Nanobody swaps against a bacterial four helix bundle protein

Target, a four helix bundle protein from Bacteria: MKTFRDLKVWQKAHQLVIGVYKITKKFPSEERFGLTSQIRRSAASIPTNIVEGFKRRSNKEFAYFLNIADSSLEETKYHLILALDLGNINQKEYDELDEICSEIGRMLCGLQAKLKANTVSST

Starting nanobody (the binder), numbered sequentially along its chain: QVQLQESGGGLVQPGGSLRLSCAASGSISSIYYMGWYRQTPGNQRELVATISSKGFTYYADSLKGRFTISRENAENTVYLQMNSLKPEDTAIYYCKYYIKGGDGRIRPYWGQGTQVTVSS

The two are predicted to dock like this:
């Protein structure tokens, strides 16, 4: 891999961030410092931590940052349900973004497993 | 065929406390979101508090820390601890879950509601 842009998980995380910014443009102004701010922050944290981990020298450190990215993904998934529940997004918008979240989750899980196998035996 | 059952409502004096619970039963695959809502006559249901399967929480601003949402992981149960109750907290309280079905789609389920009355 030459750069973090070659990681499929980063590409999907970037796609999610774009989608979140697009749908949150229509959120009510009273959510500007509430849900809008929170979901954009948690979504943007995913690719940010992938990049931070990718630049590390060890697989252990890379896996650490991928774990932070995974936590931010779970927070984003929760914010999407909340947005659906409050009526800020419809079911179709939720389904599209949630599928992207699920793809990222599977990729993070697979990458973390590979890094763990290459670093230290399970004991 | 998911069923939600609320309990713990009732009559309480101002300043008192109640603990609501909501248990889910039936064909449940994955619960993603559990929440409490309340409704007064002539008004829409309003969100009180929510909690995710991973413990992320959200509270309506008007509660000022008087209510606490929690869950019991093994029992598909969500709780609402209501302290320092005020007459304006009088409402029907509903629980709501979002559950992923066998077809992979997330769907909401409502309980039937439990009355909370705060009266001197």
């Amino acid at each position: 891999m030459k750069t973090f842009r070659d990681l499929k998980v980063w590409q999907k995380a970037h796609q999610l961030v774009i989608g979140v910014y697009k749908i949150t443009k229509k959120f009510p102004s009273e959510e500007r410092f509430g849900l809008t701010s929170q979901i954009r922050r948690s979504a943007a944290s995913i690719p940010t931590n992938i990049v931070e981990g990718f630049k590390r020298r060890s697989n252990k450190e890379f896996a650490y940052f991928l774990n932070i990215a995974d936590s931010s993904l779970e927070e984003t998934k929760y914010h999407l349900i909340l947005a659906l529940d409050l009526g800020n997004i419809n079911q179709k918008e939720y389904d599209e973004l949630d599928e992207i979240c699920s793809e990222i989750g599977r990729m993070l899980c697979g990458l973390q497993a590979k890094l763990k196998a290459n670093t230290v035996s399970s004991t | 065929q998911v069923q939600l059952q609320e309990s713990g409502g009732g009559l309480v004096q101002p300043g008192g406390s109640l603990r609501l619970s909501c248990a889910a039963s039936g064909s449940i695959s994955s619960i993603y979101y559990m929440g409490w809502y309340r409704q007064t006559p002539g008004n829409q249901r309003e969100l009180v508090a929510t909690i995710s399967s991973k413990g992320f929480t959200y509270y309506a601003d008007s509660l000022k820390g008087r209510f606490t949402i929690s869950r019991e992981n093994a029992e598909n149960t969500v709780y609402l601890q209501m302290n320092s109750l005020k007459p304006e907290d009088t409402a029907i309280y509903y629980c709501k879950y979002y559950i992923k079905g066998g077809d992979g789609r997330i769907r909401p389920y409502w309980g039937q509601g439990t009355q909370v009355t705060v009266s001197s």

Every structure here is computed, and every gain, loss or tie in affinity is an estimate rather than a measurement.

1. Problem: Binder Y32 (CDR1) rests on target I81, and T50 (CDR2) hydrogen-bonds to target Y78. What do Y32F and T50K do? Solution: Predicted affinity decreases sharply, and the starting design remains the parent sequence. No reliable pose emerges. A long, charged lysine may fit poorly beside Y78, but either swap could be responsible.

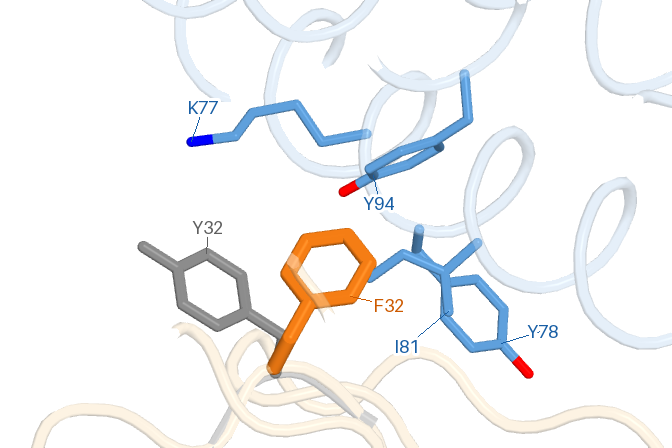
Y32F laid onto the earlier pose near target K77, Y78, I81 and Y94, with the old side chain gray, the new one orange and target residues blue. Here and below, any dashes link polar atoms that lie close in one sampled model; a bond that most other predictions lack is treated as absent in the text.

2. Problem: Binder Y32 touches target I81, while I106 (CDR3) lies against I81 and Y94. How does the mutant with Y32I and I106T fare? Solution: Predicted affinity increases, and both swaps enter the parent sequence. I32 packs against target E74, K77 and Y78, T106 hydrogen-bonds to K77, and the CDR3 backbone bonds to K77 and R106. The smaller side chains may let the loops settle closer.

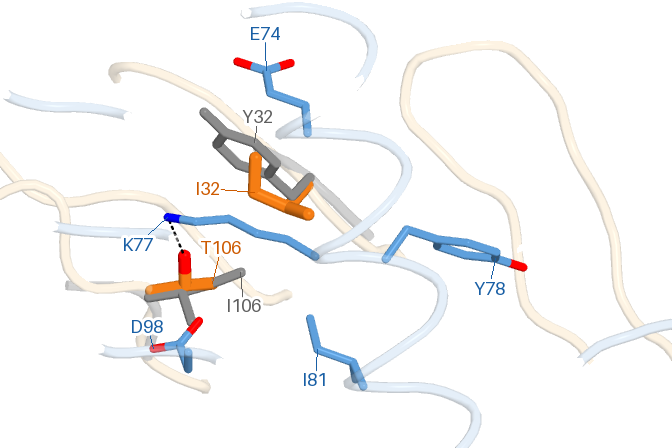
Y32I and I106T, with the old binder laid onto the new pose, near target E74, K77, Y78, I81 and D98.

3. Problem: Binder Y33 (CDR1) covers target Y78, I81 and L82 and hydrogen-bonds to D85, while T50 bonds to Y78. What follows from Y33M with T50I? Solution: Predicted affinity decreases, so neither is kept. M33 retains Y78 and I81, and I50 meets Y78 and L82, but neither side chain supplies the old hydrogen bonds. Binder I32 also slips off K77 and Y78, which may add to the cost.

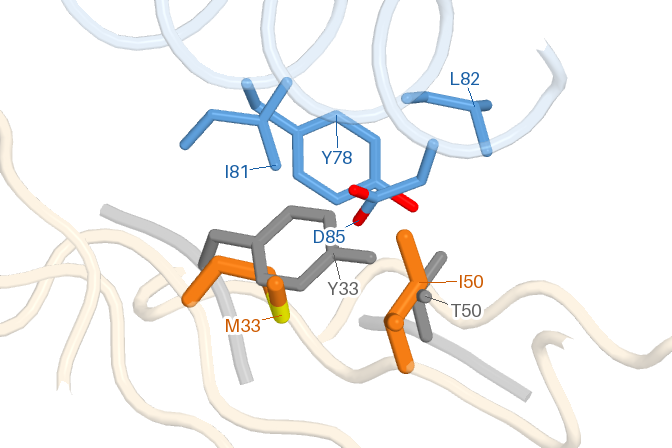
Y33M and T50I beside target Y78, I81, L82 and D85.

4. Problem: Binder S52 (CDR2) touches target Y78, and K96 (CDR3) forms a salt bridge with target D85. What about S52A and K96E? Solution: There is a large decrease in predicted affinity, and the parent sequence stands. A52 still touches Y78, whereas E96 puts a negative charge beside D85. Trading attraction for repulsion is the likelier cause.

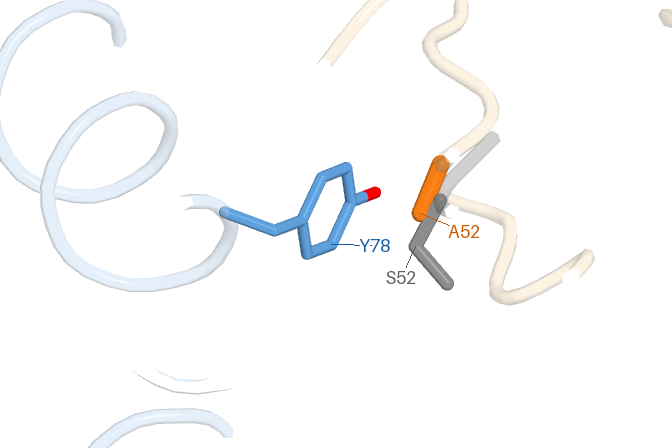
S52A next to target Y78.

5. Problem: Binder Y33 contacts target Y78, I81, L82 and D85, and F56 (CDR2) leans on target E75. How do Y33L and F56Q compare? Solution: Predicted affinity increases, making this mutant the parent sequence. L33 keeps Y78 and I81, and Q56 makes a backbone hydrogen bond with Y78. Binder S53 gains a bond to E74, and R105 a salt bridge to D95. Leucine plausibly suffices for the nonpolar patch while glutamine suits its polar edge.

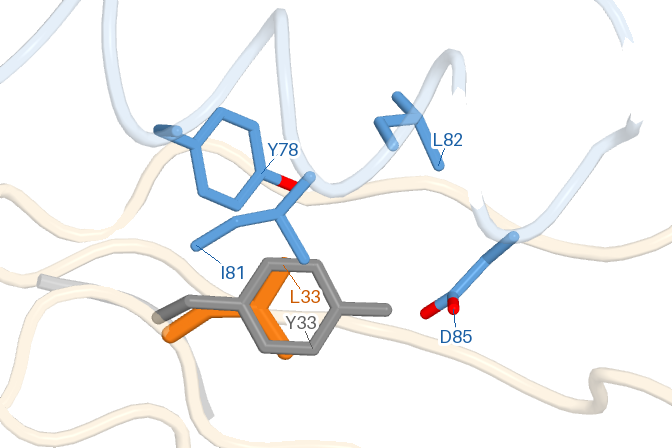
Y33L among target Y78, I81, L82 and D85.

6. Problem: Binder S30 (CDR1) only grazes target E74, and L33 sits on Y78 and I81. What happens with S30N and L33H? Solution: The swaps decrease predicted affinity and are dropped. N30 finds no lasting partner. H33 touches the same residues as leucine, but its polar ring may suit them less. The binder also loses its I32 contact with I81 and its R105 bridge to D95.

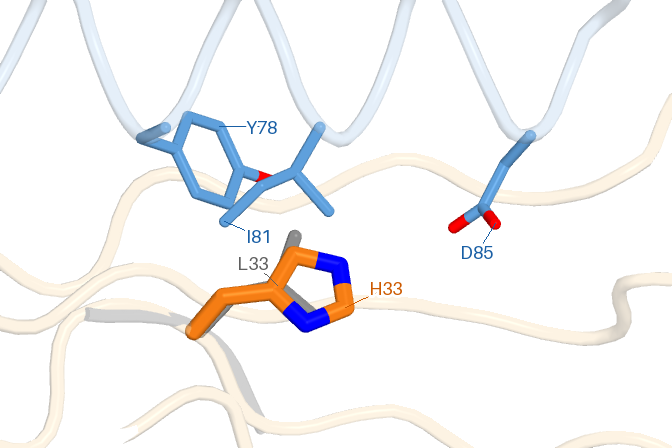
L33H near target Y78, I81 and D85.

7. Problem: Binder L33 packs against target Y78 and I81, and Y58 (CDR2) against L82 and L86. What is the effect of L33A with Y58Q? Solution: Predicted affinity decreases, leaving the parent sequence in place. A33 reaches only Y78, Q58 reaches only L82, and binder K96 loses its bridge to D85. The smaller residues probably cover too little nonpolar surface.

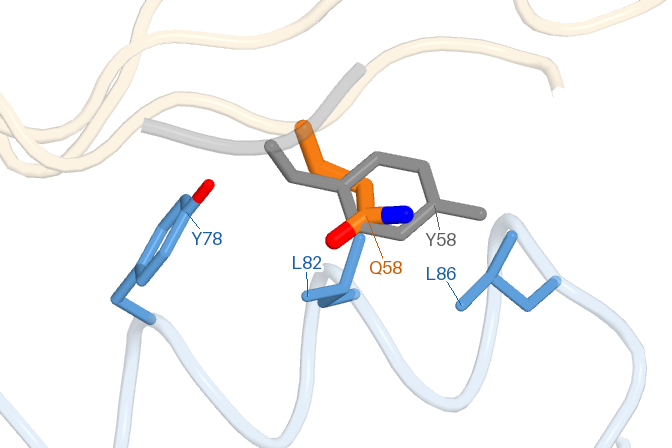
Y58Q beside target Y78, L82 and L86.

8. Problem: Binder S53 (CDR2) hydrogen-bonds to target E74, and Y98 (CDR3) rests on I81. Where do S53H and Y98I lead? Solution: Predicted affinity decreases steeply, and the mutant is set aside. Its pose is too uncertain for contacts to explain the loss or single out a swap.

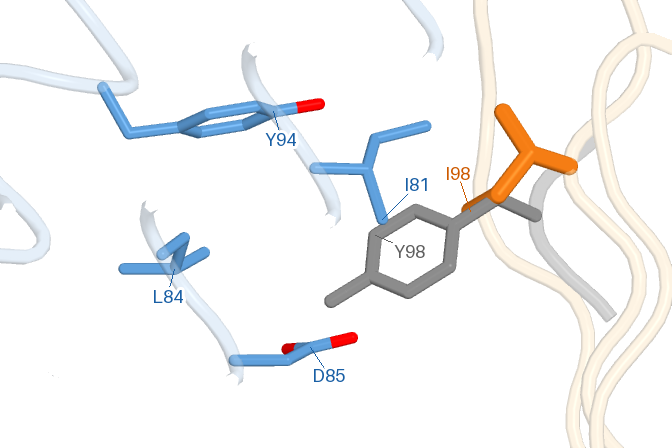
Y98I near target I81, L84, D85 and Y94.

9. Problem: Binder I32 spans target E74, K77, Y78 and I81, and K96 pairs with D85. How do I32P and K96L perform? Solution: A large decrease in predicted affinity rules them out, and the model finds no dependable pose. Proline may distort CDR1, and leucine cannot form the salt bridge, so either could contribute.

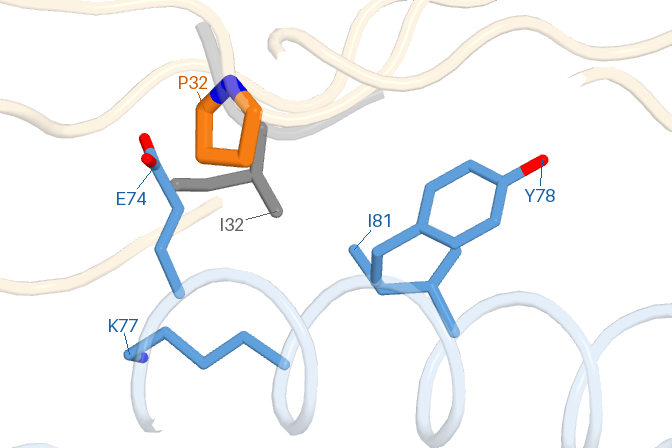
I32P laid onto the earlier pose, near target E74, K77, Y78 and I81.

10. Problem: Binder S53 bonds to target E74, and G104 (CDR3) has a backbone bond with K77. What comes of S53R and G104W? Solution: Predicted affinity is about level, so the parent sequence stays. R53 forms a salt bridge with E74, while W104 keeps the K77 bond and lies against target S102, G105, R106 and C109. The added contacts do not explain the tie, though ordering large side chains may offset their benefit.

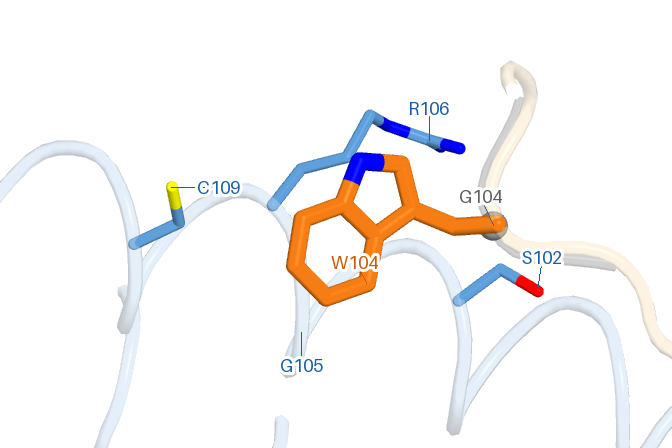
G104W against target S102, G105, R106 and C109.

11. Problem: Binder L33 touches target Y78 and I81, and Q56 has a backbone bond with Y78. What do L33F and Q56N bring? Solution: Predicted affinity hardly moves, and neither is adopted. F33 extends to target L82 and N56 bonds to E75, but binder R105 lets go of D95 and D98. Gains and losses seem to cancel.

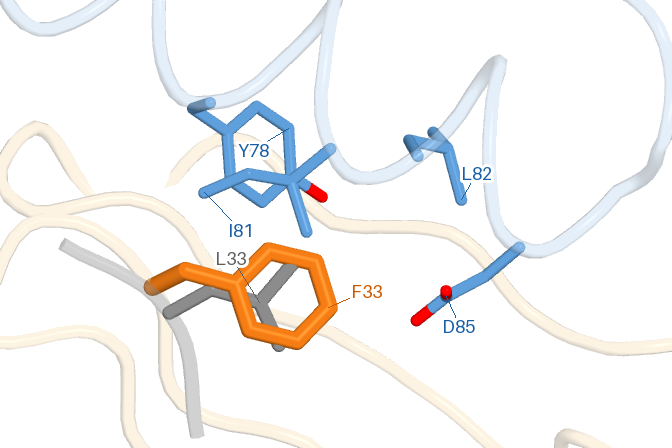
L33F among target Y78, I81, L82 and D85.

12. Problem: Binder L33 lies on target Y78 and I81, while T106 hydrogen-bonds to K77 and has backbone bonds with Y94 and D98. How does L33V with T106E turn out? Solution: Predicted affinity decreases greatly, and the mutant is discarded. V33 keeps leucine's partners. E106 bridges to K77 but sits near negative D98, and binder K100 now approaches positive K77. These repulsions, with looser I32 packing, probably outweigh the bridge.

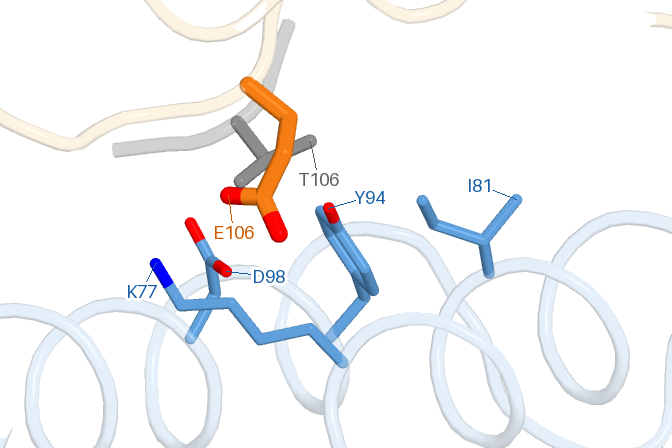
T106E near target K77, I81, Y94 and D98.

13. Problem: Binder Y98 packs against target I81, and K100 (CDR3) has no lasting target contact. What results from Y98G and K100E? Solution: This pair increases predicted affinity and joins the parent sequence. G98 only brushes I81, while E100 settles against K77. A negative residue plausibly suits that lysine, although no salt bridge is modelled, and glycine may free the loop. Their shares cannot be separated.

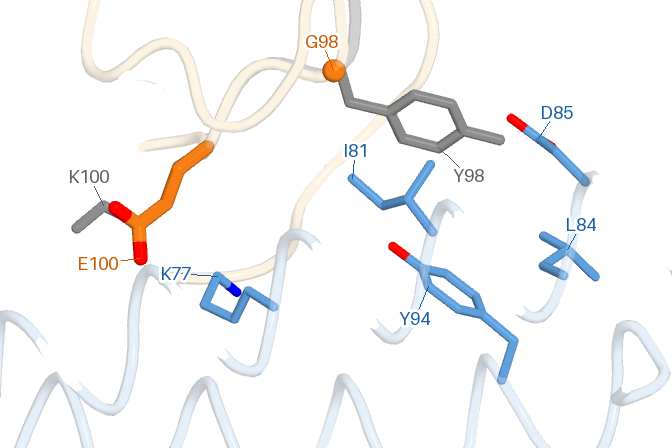
Y98G and K100E near target K77, I81, L84, D85 and Y94.

14. Problem: Binder I51 (CDR2) skims target Y78, and E100 lies against K77. What do I51L and E100Q change? Solution: Predicted affinity is essentially unchanged, and the parent sequence is retained. Both new residues keep the old contacts, though binder Q56 loses a bond to target H79. This suggests that position 100 need not be negative.

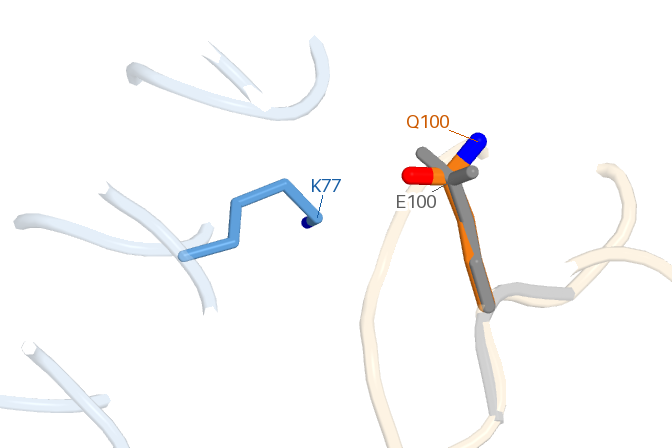
E100Q next to target K77.

15. Problem: Binder L33 covers target Y78 and I81, and E100 touches K77. What about L33D and E100D? Solution: The decrease in predicted affinity is large, no trustworthy pose appears, and neither swap is kept. Burying a charge on the nonpolar patch is the likelier problem, though the shorter residue at 100 may also matter.

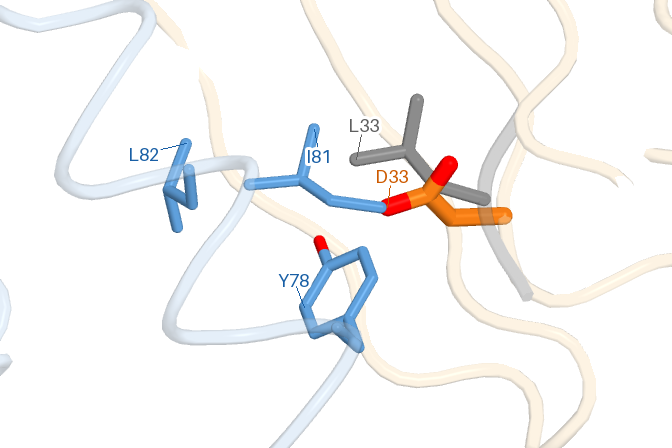
L33D laid onto the earlier pose, near target Y78, I81 and L82.

The best design is mutant 13, carrying Y32I, Y33L, F56Q, Y98G, K100E and I106T. Its interface is confidently modelled, and its predicted affinity is far above that of the start.

Final sequence: QVQLQESGGGLVQPGGSLRLSCAASGSISSIILMGWYRQTPGNQRELVATISSKGQTYYADSLKGRFTISRENAENTVYLQMNSLKPEDTAIYYCKYGIEGGDGRTRPYWGQGTQVTVSS

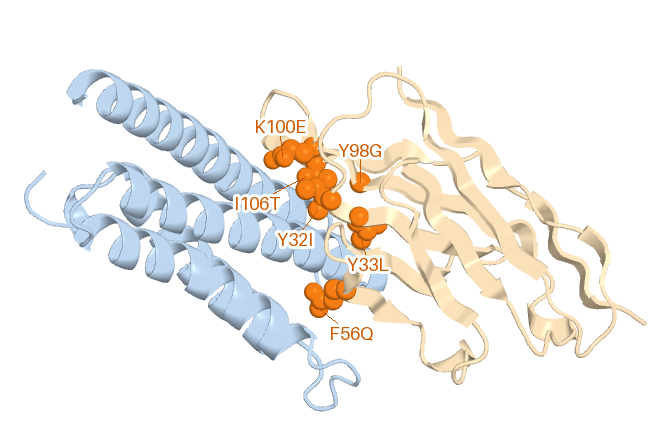
The final complex, with the target pale blue, the binder pale orange and side chains that differ from the start as orange spheres.

The predictions favor nonpolar cover for target Y78, I81, L82 and L86: isoleucine at binder position 32, leucine or perhaps phenylalanine at 33, and tyrosine at 58. Around that patch they favor polar partners, with binder T50 bonding to Y78, Q56 to H79, Y37 to D85, and S53 and K54 to E74. Binder K96 pairs with D85 and R105 with D95, D98 and E99, while T106 and either glutamate or glutamine at 100 meet K77.

Because the swaps come in pairs, what to avoid is also inferred. The predictions disfavor replacing binder T50 or K96, putting proline at 32 or a tiny, polar or charged residue in place of L33, and bringing a negative charge close to target D85 or D98.